The target is an HPt domain-containing protein from Colwelliaceae, possibly a single domain of it: MDFLDDTLIEQYLDVLGFDVFLQTVALYVEQSSIYLQQLDQAIEQQDYAMWQESCHILKSASGNTGLKQVFSKAGELEYSTQEFTKLAQGLAELKQLNKVSIERIQKRLA

The starting antibody Fv, with its heavy (HC) and light (LC) chains each numbered sequentially, is: VH: QVQLQQSGTELVMPGASVKMSCKASGYNFKKNRMHWVKQRPGQGLEWIGSIFPVKDKISHNEKFKGKATLTVDESSSTAYMQLSSLTSEDSAVYFCSRGVGGDGIMDYWGQGTSVTVSS VL: DIVLTQSPAILSVSPGERVSFSCRASQNINDELHWYQQRTNESPRLIIKYASESVSGIPSRFSGSGSGTDFTLSINSVESEDIADYYCQQTFTDSITFGGGTKLELK

Folding the sequences together gives this model.
């Protein structure tokens, strides 16, 4: 699976142009750090509701930004029945996917 | 389907200039980079530079500054490279290639333009 | 500029053998290392991107691994159509560079 949804990104570039879409990516970078921190908190508090809500928001934000790997992984984690020790491992993977995806989309647009 | 069609073989004299073309089809020309790559007979690949039409951005390998000039005509979806002050070291096949993802990965290549500088 | 050193210069193998190509970068380039195949009298073609990511239309016998400075391209069972020159490329910096290439030939 590719990291970026090239079709969706080309559609955004057609409608918004490069400068506006770059601002959209910058907003995603800020917001994704907040939701990943909330997932850390959900593990610390053992709070499945906070976990599911934060995964859902990140899934939606990443999908709308064209980040396929983040979208897919957040979706896997949203309704997982695993214990939080396993979810913590999944969160580490999600953080890495997000870091790489941001680097890729920023480079795509540079 | 993506295609890059390059201009034909050039036989030129030392000191002259040559301008070759790369006509693109099957994708959004102005929203993707076009790269140029040199390959001397029996040798490897050497990046010359790129042009990103939508951003009006040109990048050059330092070795080719002053040697290669990169331009585009967006209305015809055609990229051009002009080589100046030709010497025998410029005898090579020159490829155009499309950048993917904006990061310099070259997923589609033209067929190459052979340039021979007479000795 | 980032120097990519490919070794060996020539690999001679029999059909069906596993073969590995080495590319070493002069500095950390994360995963921004890509592999190209060039058959005689043909244009290069992209076979692996981002060190290990598959490319549509490329046989599954091709795989890549590595990160940082040391990268490997592998063909798990060489076929006669794989006879070509192989190049690594980095895109970590705006000054794109290629390795010197490795020629794959049949015994």
């Amino acid at each position: 699976m590719d990291f970026l949804d090239d079709t969706l990104i080309e559609q955004y570039l057609d409608v918004l142009g490069f400068d506006v879409f770059l601002q959209t990516v910058a907003l995603y970078v800020e917001q994704s750090s907040i939701y990943l921190q909330q997932l850390d908190q959900a593990i610390e508090q053992q709070d499945y509701a906070m976990w599911q809500e934060s995964c859902h928001i990140l899934k939606s934000a990443s999908g709308n930004t064209g980040l396929k790997q983040v979208f897919s992984k957040a979706g896997e984690l949203e309704y997982s029945t695993q214990e939080f020790t396993k979810l913590a491992q999944g969160l580490a993977e999600l953080k890495q996917l997000n870091k790489v995806s941001i680097e890729r989309i920023q480079k795509r647009l540079a | 389907q993506v295609q890059l069609q390059q201009s034909g073989t050039e036989l030129v004299m030392p000191g002259a200039s040559v301008k070759m073309s790369c006509k693109a089809s099957g994708y959004n020309f102005k929203k993707n980079r076009m790269h140029w790559v040199k390959q001397r007979p029996g040798q490897g690949l050497e990046w010359i530079g790129s042009i990103f039409p939508v951003k009006d951005k040109i990048s050059h390998n330092e070795k080719f500054k002053g040697k290669a000039t990169l331009t585009v005509d967006e209305s015809s979806s055609t990229a051009y490279m002009q080589l100046s002050s030709l010497t025998s070291e410029d005898s090579a096949v020159y490829f155009c290639s499309r950048g993917v993802g904006g990061d310099g990965i070259m997923d589609y290549w033209g067929q190459g333009t052979s340039v021979t500088v007479s000795s | 500029d980032i120097v990519l050193t490919q070794s060996p210069a020539i690999l001679s193998v029999s059909p069906g053998e596993r073969v590995s190509f080495s590319c070493r970068a002069s500095q950390n380039i994360n995963d921004e290392l890509h592999w190209y195949q060039q058959r005689t009298n043909e244009s290069p073609r992209l076979i692996i991107k981002y060190a290990s990511e598959s490319v549509s239309g490329i046989p599954s016998r091709f795989s890549g691994s590595g990160s940082g400075t040391d990268f490997t391209l592998s063909i798990n069972s060489v076929e006669s159509e794989d006879i070509a020159d192989y190049y690594c490329q980095q895109t970590f910096t705006d000054s794109i560079t290629f390795g010197g290439g490795t020629k794959l030939e049949l015994k």

All structures and outcomes here are computed predictions, and none has been checked by experiment.

What does HC G101F do? This glycine in CDR-H3 only grazes the target's K107 and R108. Predicted affinity is higher, and the candidate becomes the running best. The phenylalanine lies against target D6, I9, E10, L13 and R108, while HC K31 gains a salt bridge to target E10 and HC D103 gains one to target R108. The ring probably covers a surface that glycine leaves bare, formed by hydrophobic residues and the carbon stems of charged ones.

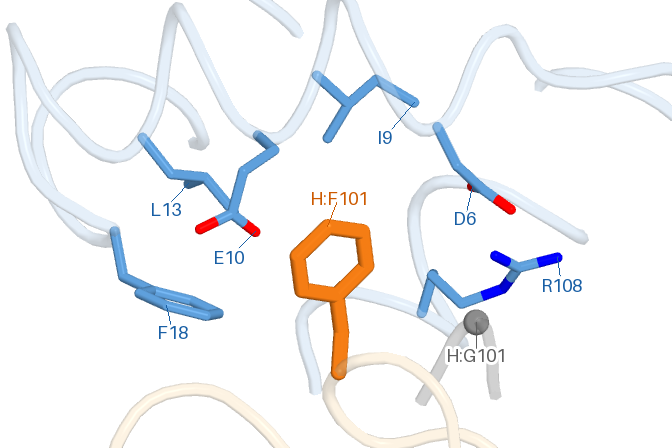
HC G101F near target D6, I9, E10, L13 and R108, with the old binder laid onto the new pose, the old residue gray, the new one orange and the target blue. These views use one predicted model apiece and draw its polar contacts as dashes; a bond that most other predictions lack is treated as absent in the text.

How does HC G102D fare next door? Here the glycine makes a backbone-to-backbone hydrogen bond with target R108. The predicted effect is strongly negative. No reliable binding pose emerges, so there are no new contacts to read. Glycine allows close approaches and unusual backbone angles, and this part of the loop may depend on either.

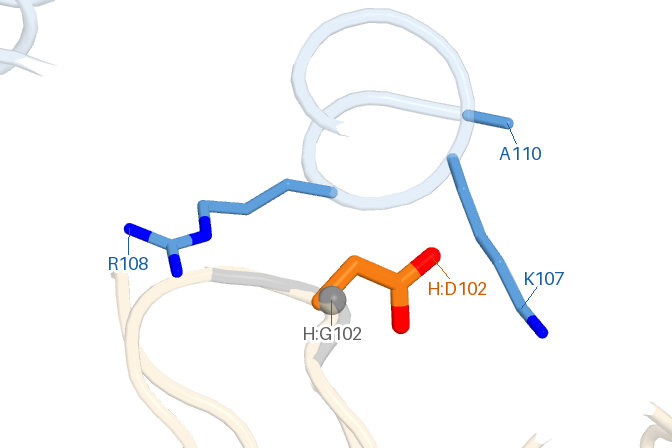
HC G102D with target K107, R108 and A110.

What about HC F52L/G102F? F52, in CDR-H2, rests against target F18 and A110, and G102 holds the backbone bond to R108. This pair is expected to hurt badly, and again the complex cannot be modelled with confidence. The replacements can't be separated, but trouble with both a charged and an aromatic residue at HC 102 suggests there is little room for a side chain.

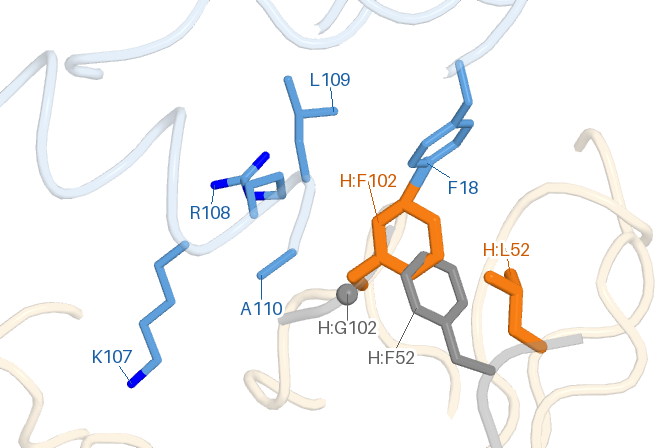
HC F52L/G102F with target F18, K107, R108, L109 and A110.

What happens with HC K31F? This CDR-H1 lysine forms salt bridges with target E10 and D14 and leans on L13 and F18. The replacement is predicted to strengthen binding and joins the running best. F31 packs against target L13 and D14, and HC N28 picks up a hydrogen bond to D14, though HC K55 loses its bond to the backbone of target L109. Exposed salt bridges are often worth little because water competes for the charges, so covering L13 with a ring may be the better trade.

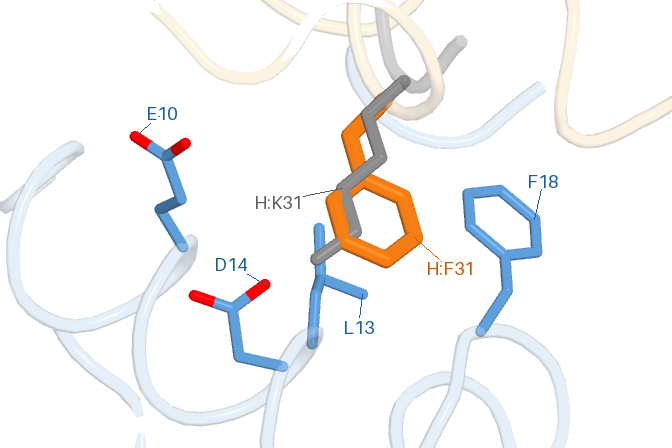
HC K31F with target E10, L13, D14 and F18.

Where does LC E32P lead? The glutamate, in CDR-L1, lies along target K107 and forms a salt bridge with it. The candidate underperforms in silico. Proline makes no lasting contact, and the heavy chain's contacts shift as well. New hydrogen bonds appear to target E10, R108 and A110, but HC F101 comes away from I9 and E10, and HC V100 from R108. The lost salt bridge may have helped set the angle of the whole Fv.

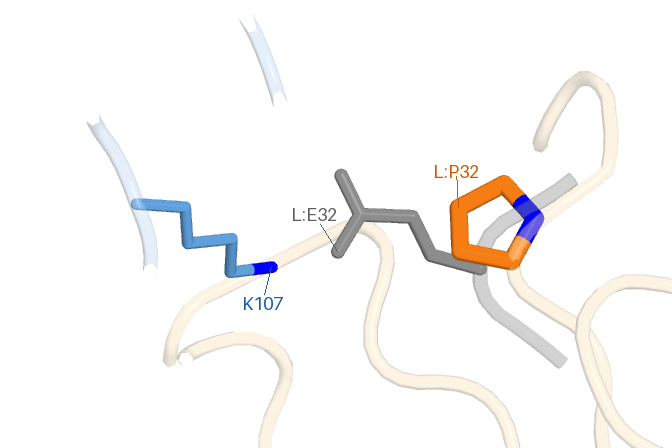
LC E32P with target K107.

And HC F31Y together with LC E32G? F31 covers target L13 and D14, while E32 pairs with K107. Predicted affinity is lower. Y31 touches target L13 and F18 and bonds to R108 through its own backbone, while G32 has no steady contact. HC V100 and F101 lose the same packing as they do with proline at LC 32. That recurring pattern points toward the missing glutamate, although the tyrosine's share isn't isolated.

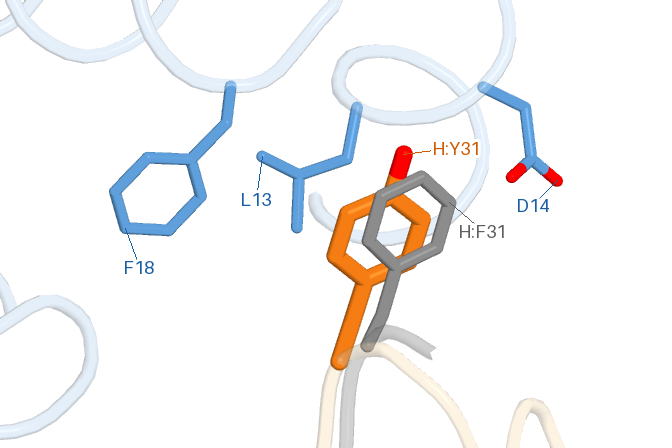
HC F31Y with target L13, D14 and F18.

What comes of HC N32Y? This CDR-H1 asparagine has no consistent contact with the target. The replacement is predicted to weaken binding and is set aside. The tyrosine does form a hydrogen bond to target E10, so the contacts don't explain the decline.

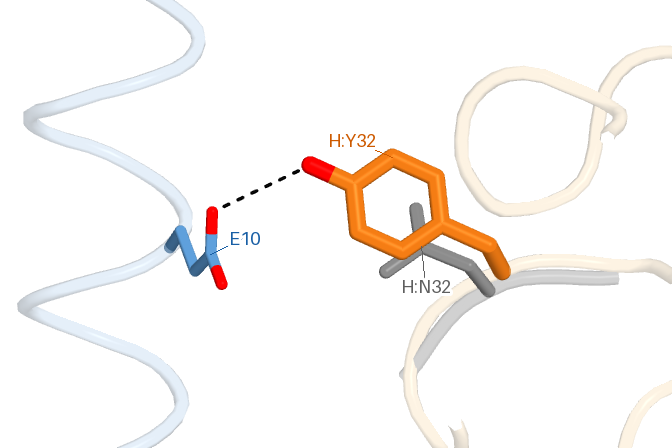
HC N32Y with target E10.

How does HC N32Y/K55R compare? N32 is still out of steady contact in the running best, and K55, in CDR-H2, lies against target F18 and A110. The predicted effect is positive, and both replacements are carried forward. Y32 now packs against target E10 as well as bonding to it. R55 keeps the lysine's packing and adds a hydrogen bond to the backbone of A110, the target's last residue. HC R33 also bonds to that backbone, and HC F52 packs against A110.

Since N32Y alone underperforms, K55R makes the difference in this background, though it is never tried by itself. Arginine's broad, flat tip offers more hydrogen bond donors than lysine's and may hold the end of the target chain more securely.

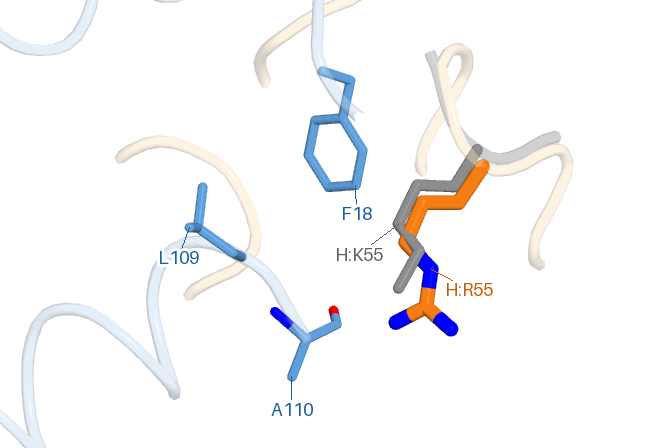
HC K55R with target F18, L109 and A110.

Does HC V100L change anything? The valine, in CDR-H3, sits against target R108. Predicted affinity is essentially unchanged, so valine stays. Leucine makes the same contact, while LC E53 loses touch with target F3. Either aliphatic side chain seems adequate beside the arginine.

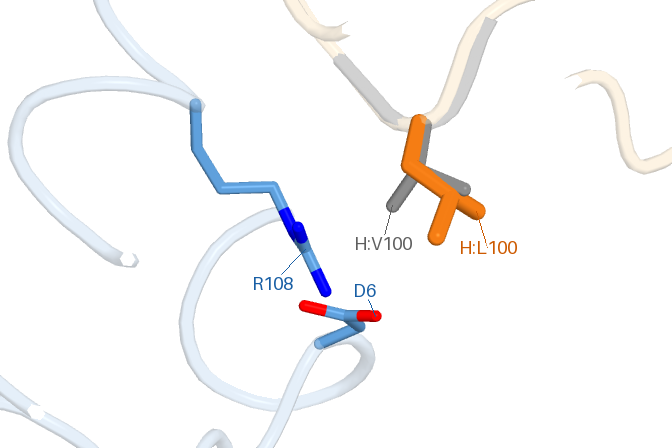
HC V100L with target D6 and R108.

What is the effect of HC Y32P/R55Y? Y32 bonds to and packs on target E10, and R55 spans F18 and A110, bonding to the latter's backbone. The candidate underperforms by a wide margin in silico, with no trustworthy pose. Proline cannot offer tyrosine's hydrogen bond and may bend CDR-H1, while tyrosine lacks arginine's charge and flexibility. Either could be responsible.

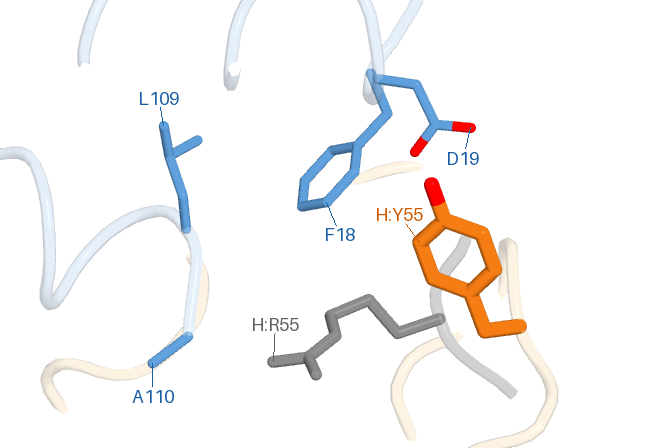
HC R55Y near target F18, D19, L109 and A110, with the variant laid onto the earlier design's pose.

How about HC F101W? The phenylalanine nestles among target D6, I9, E10, L13 and R108. Predicted affinity is much lower. Tryptophan touches those same residues, but farther away HC R33 loses its bond to target A110 and HC R55 no longer packs there. The larger ring may prop the partners apart enough to loosen the hold on the target's C-terminus.

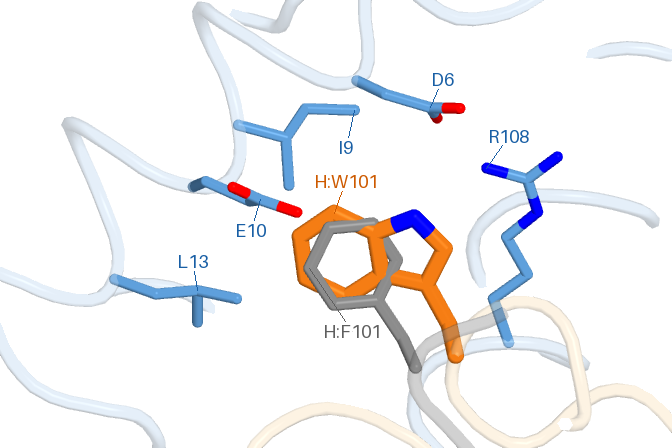
HC F101W with target D6, I9, E10, L13 and R108.

What follows from HC V54Y? This CDR-H2 valine packs against target F18. The replacement is predicted to weaken binding sharply. Tyrosine swaps that packing for a hydrogen bond to the F18 backbone. HC K30 gains a salt bridge to target D14 and HC F31 reaches E10, but HC N28 lets go of D14, and HC R33 and F52 both lose A110. A compact hydrophobic residue probably fits here, whereas a long aromatic one shifts the surrounding loops.

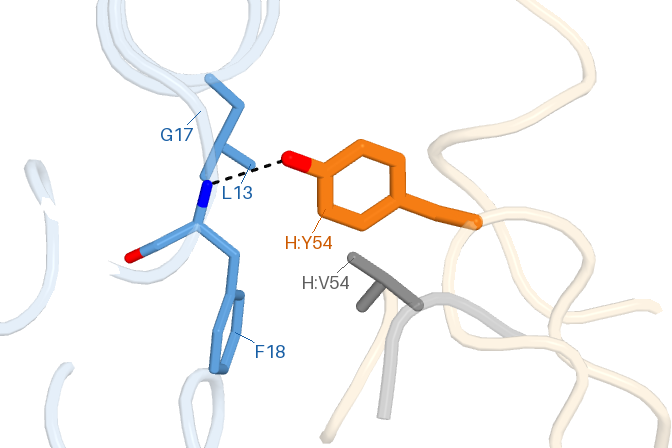
HC V54Y with target L13, G17 and F18.

Over on the light chain, what does LC T91W do? This CDR-L3 threonine uses its backbone to hydrogen bond with target K107. The change is expected to hurt a great deal. Tryptophan keeps the bond and adds packing on K107, while HC R55 loses contact with target A110. Crowding could be nudging the target aside, but these modest changes don't fully account for so large a drop.

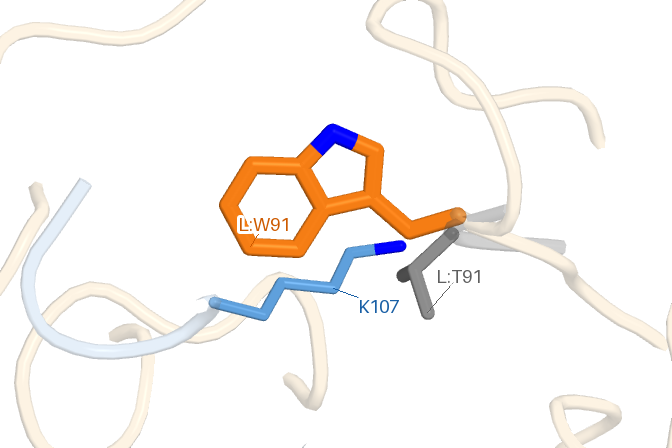
LC T91W with target K107.

Does LC I96V matter? The isoleucine, also in CDR-L3, has no regular contact with the target. The predicted effect is neutral, and the running best keeps isoleucine. Valine stays out of contact too, so trimming a methyl group here probably goes unnoticed at the interface.

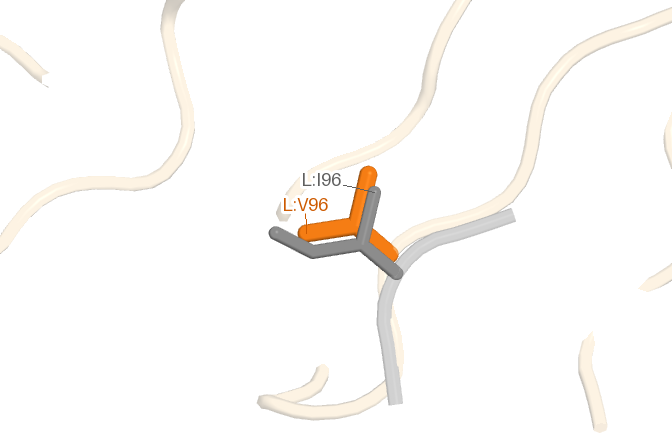
LC I96V, with no target residue close enough to be drawn.

What does HC F31Y/I105L bring? F31 lies on target L13 and D14, and I105, in CDR-H3, just brushes R108. The candidate performs about as well as the running best in silico and is not adopted. Y31 keeps the packing, extends it to target F18 and bonds to the L13 backbone. L105 makes no steady contact, and LC F92 gains a backbone bond to target K107. Unless the replacements offset each other, HC 31 accepts either ring, which casts further suspicion on LC E32G in the earlier pairing.

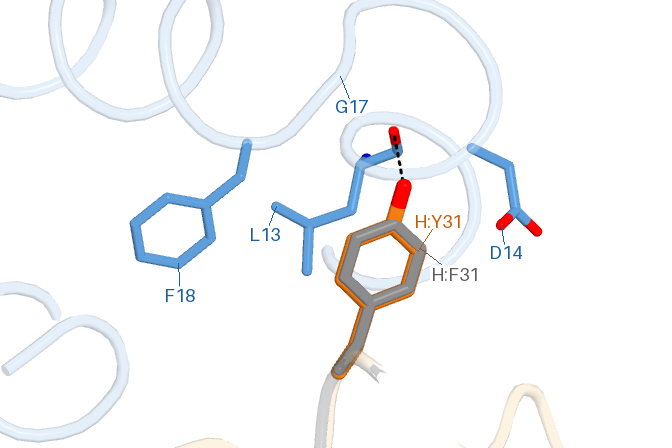
HC F31Y with target L13, D14, G17 and F18.

How does HC F101R play out? The ring being replaced contacts target D6, I9, E10, L13 and R108. Predicted affinity falls steeply, and no convincing pose is found. Although D6 and E10 are acidic, arginine would cover I9 and L13 less well and bring a positive charge close to R108. Taken with the glycine and tryptophan results, this suggests the site prefers a nonpolar ring of moderate size.

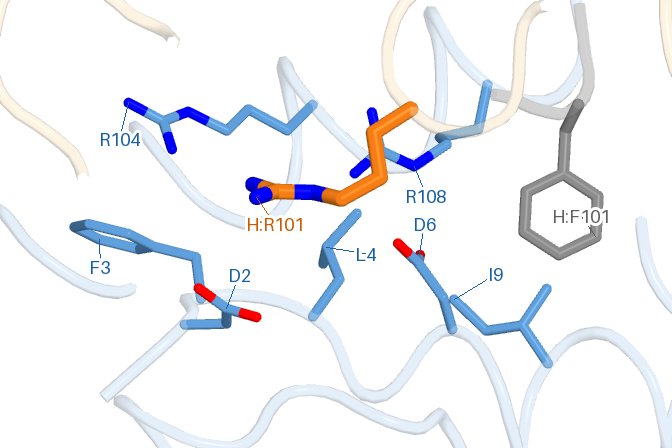
HC F101R near target F3, D6, I9, R104 and R108, with the variant laid onto the earlier design's pose.

What about HC N28G/R33H? Both sit in CDR-H1, where N28 hydrogen bonds to target D14 and R33 to the backbone of A110. The predicted effect is heavily negative. G28 makes a backbone bond to target E10 instead, and H33 hardly reaches A110. Contacts around target R108 rearrange, HC R55 leaves A110 and HC F101 leaves D6. Neither replacement can be singled out, but a weakened grip on A110 again accompanies a large decline.

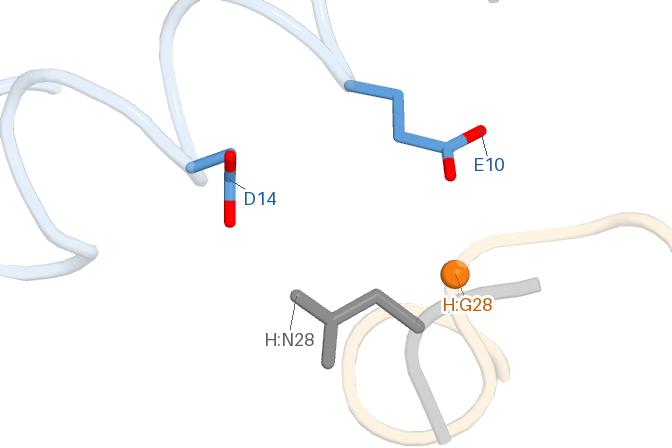
HC N28G with target E10 and D14.

The overall best design carries HC K31F/N32Y/K55R/G101F on an unchanged light chain. It far outperforms the starting design in silico, and its interface is modelled with confidence.

Its sequence is: VH: QVQLQQSGTELVMPGASVKMSCKASGYNFKFYRMHWVKQRPGQGLEWIGSIFPVRDKISHNEKFKGKATLTVDESSSTAYMQLSSLTSEDSAVYFCSRGVFGDGIMDYWGQGTSVTVSS VL: DIVLTQSPAILSVSPGERVSFSCRASQNINDELHWYQQRTNESPRLIIKYASESVSGIPSRFSGSGSGTDFTLSINSVESEDIADYYCQQTFTDSITFGGGTKLELK

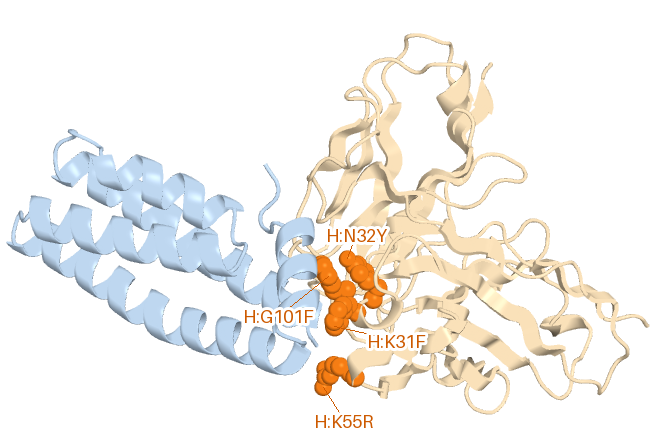
The whole final complex, with the target pale blue, the binder pale orange and the side chains that differ from the start as orange spheres.

For this target, the predictions favor aromatic cover along the helix running through D6 to D14. That means phenylalanine at HC 101, between target I9, L13 and R108, and phenylalanine or perhaps tyrosine at HC 31, over L13. Tyrosine at HC 32 meets target E10, but is favored only in company with arginine at HC 55. That arginine and HC R33 hold the backbone of target A110, while HC F52 and a compact V54 pack on target F18.

The target's basic residues are best met by acids in these models: LC E32 for K107, LC D31 and E53 for R104, and HC D103 for R108, though only E32 is probed by replacement. Glycine is preferred at HC 102, where the backbone bonds to target R108, while HC 100 and LC 96 tolerate small aliphatic swaps. The predictions argue against tryptophan or arginine at HC 101, bulky rings at HC 54 or LC 91, and removing the acid at LC 32. They also warn against changes that add a local contact while loosening the hold on target A110.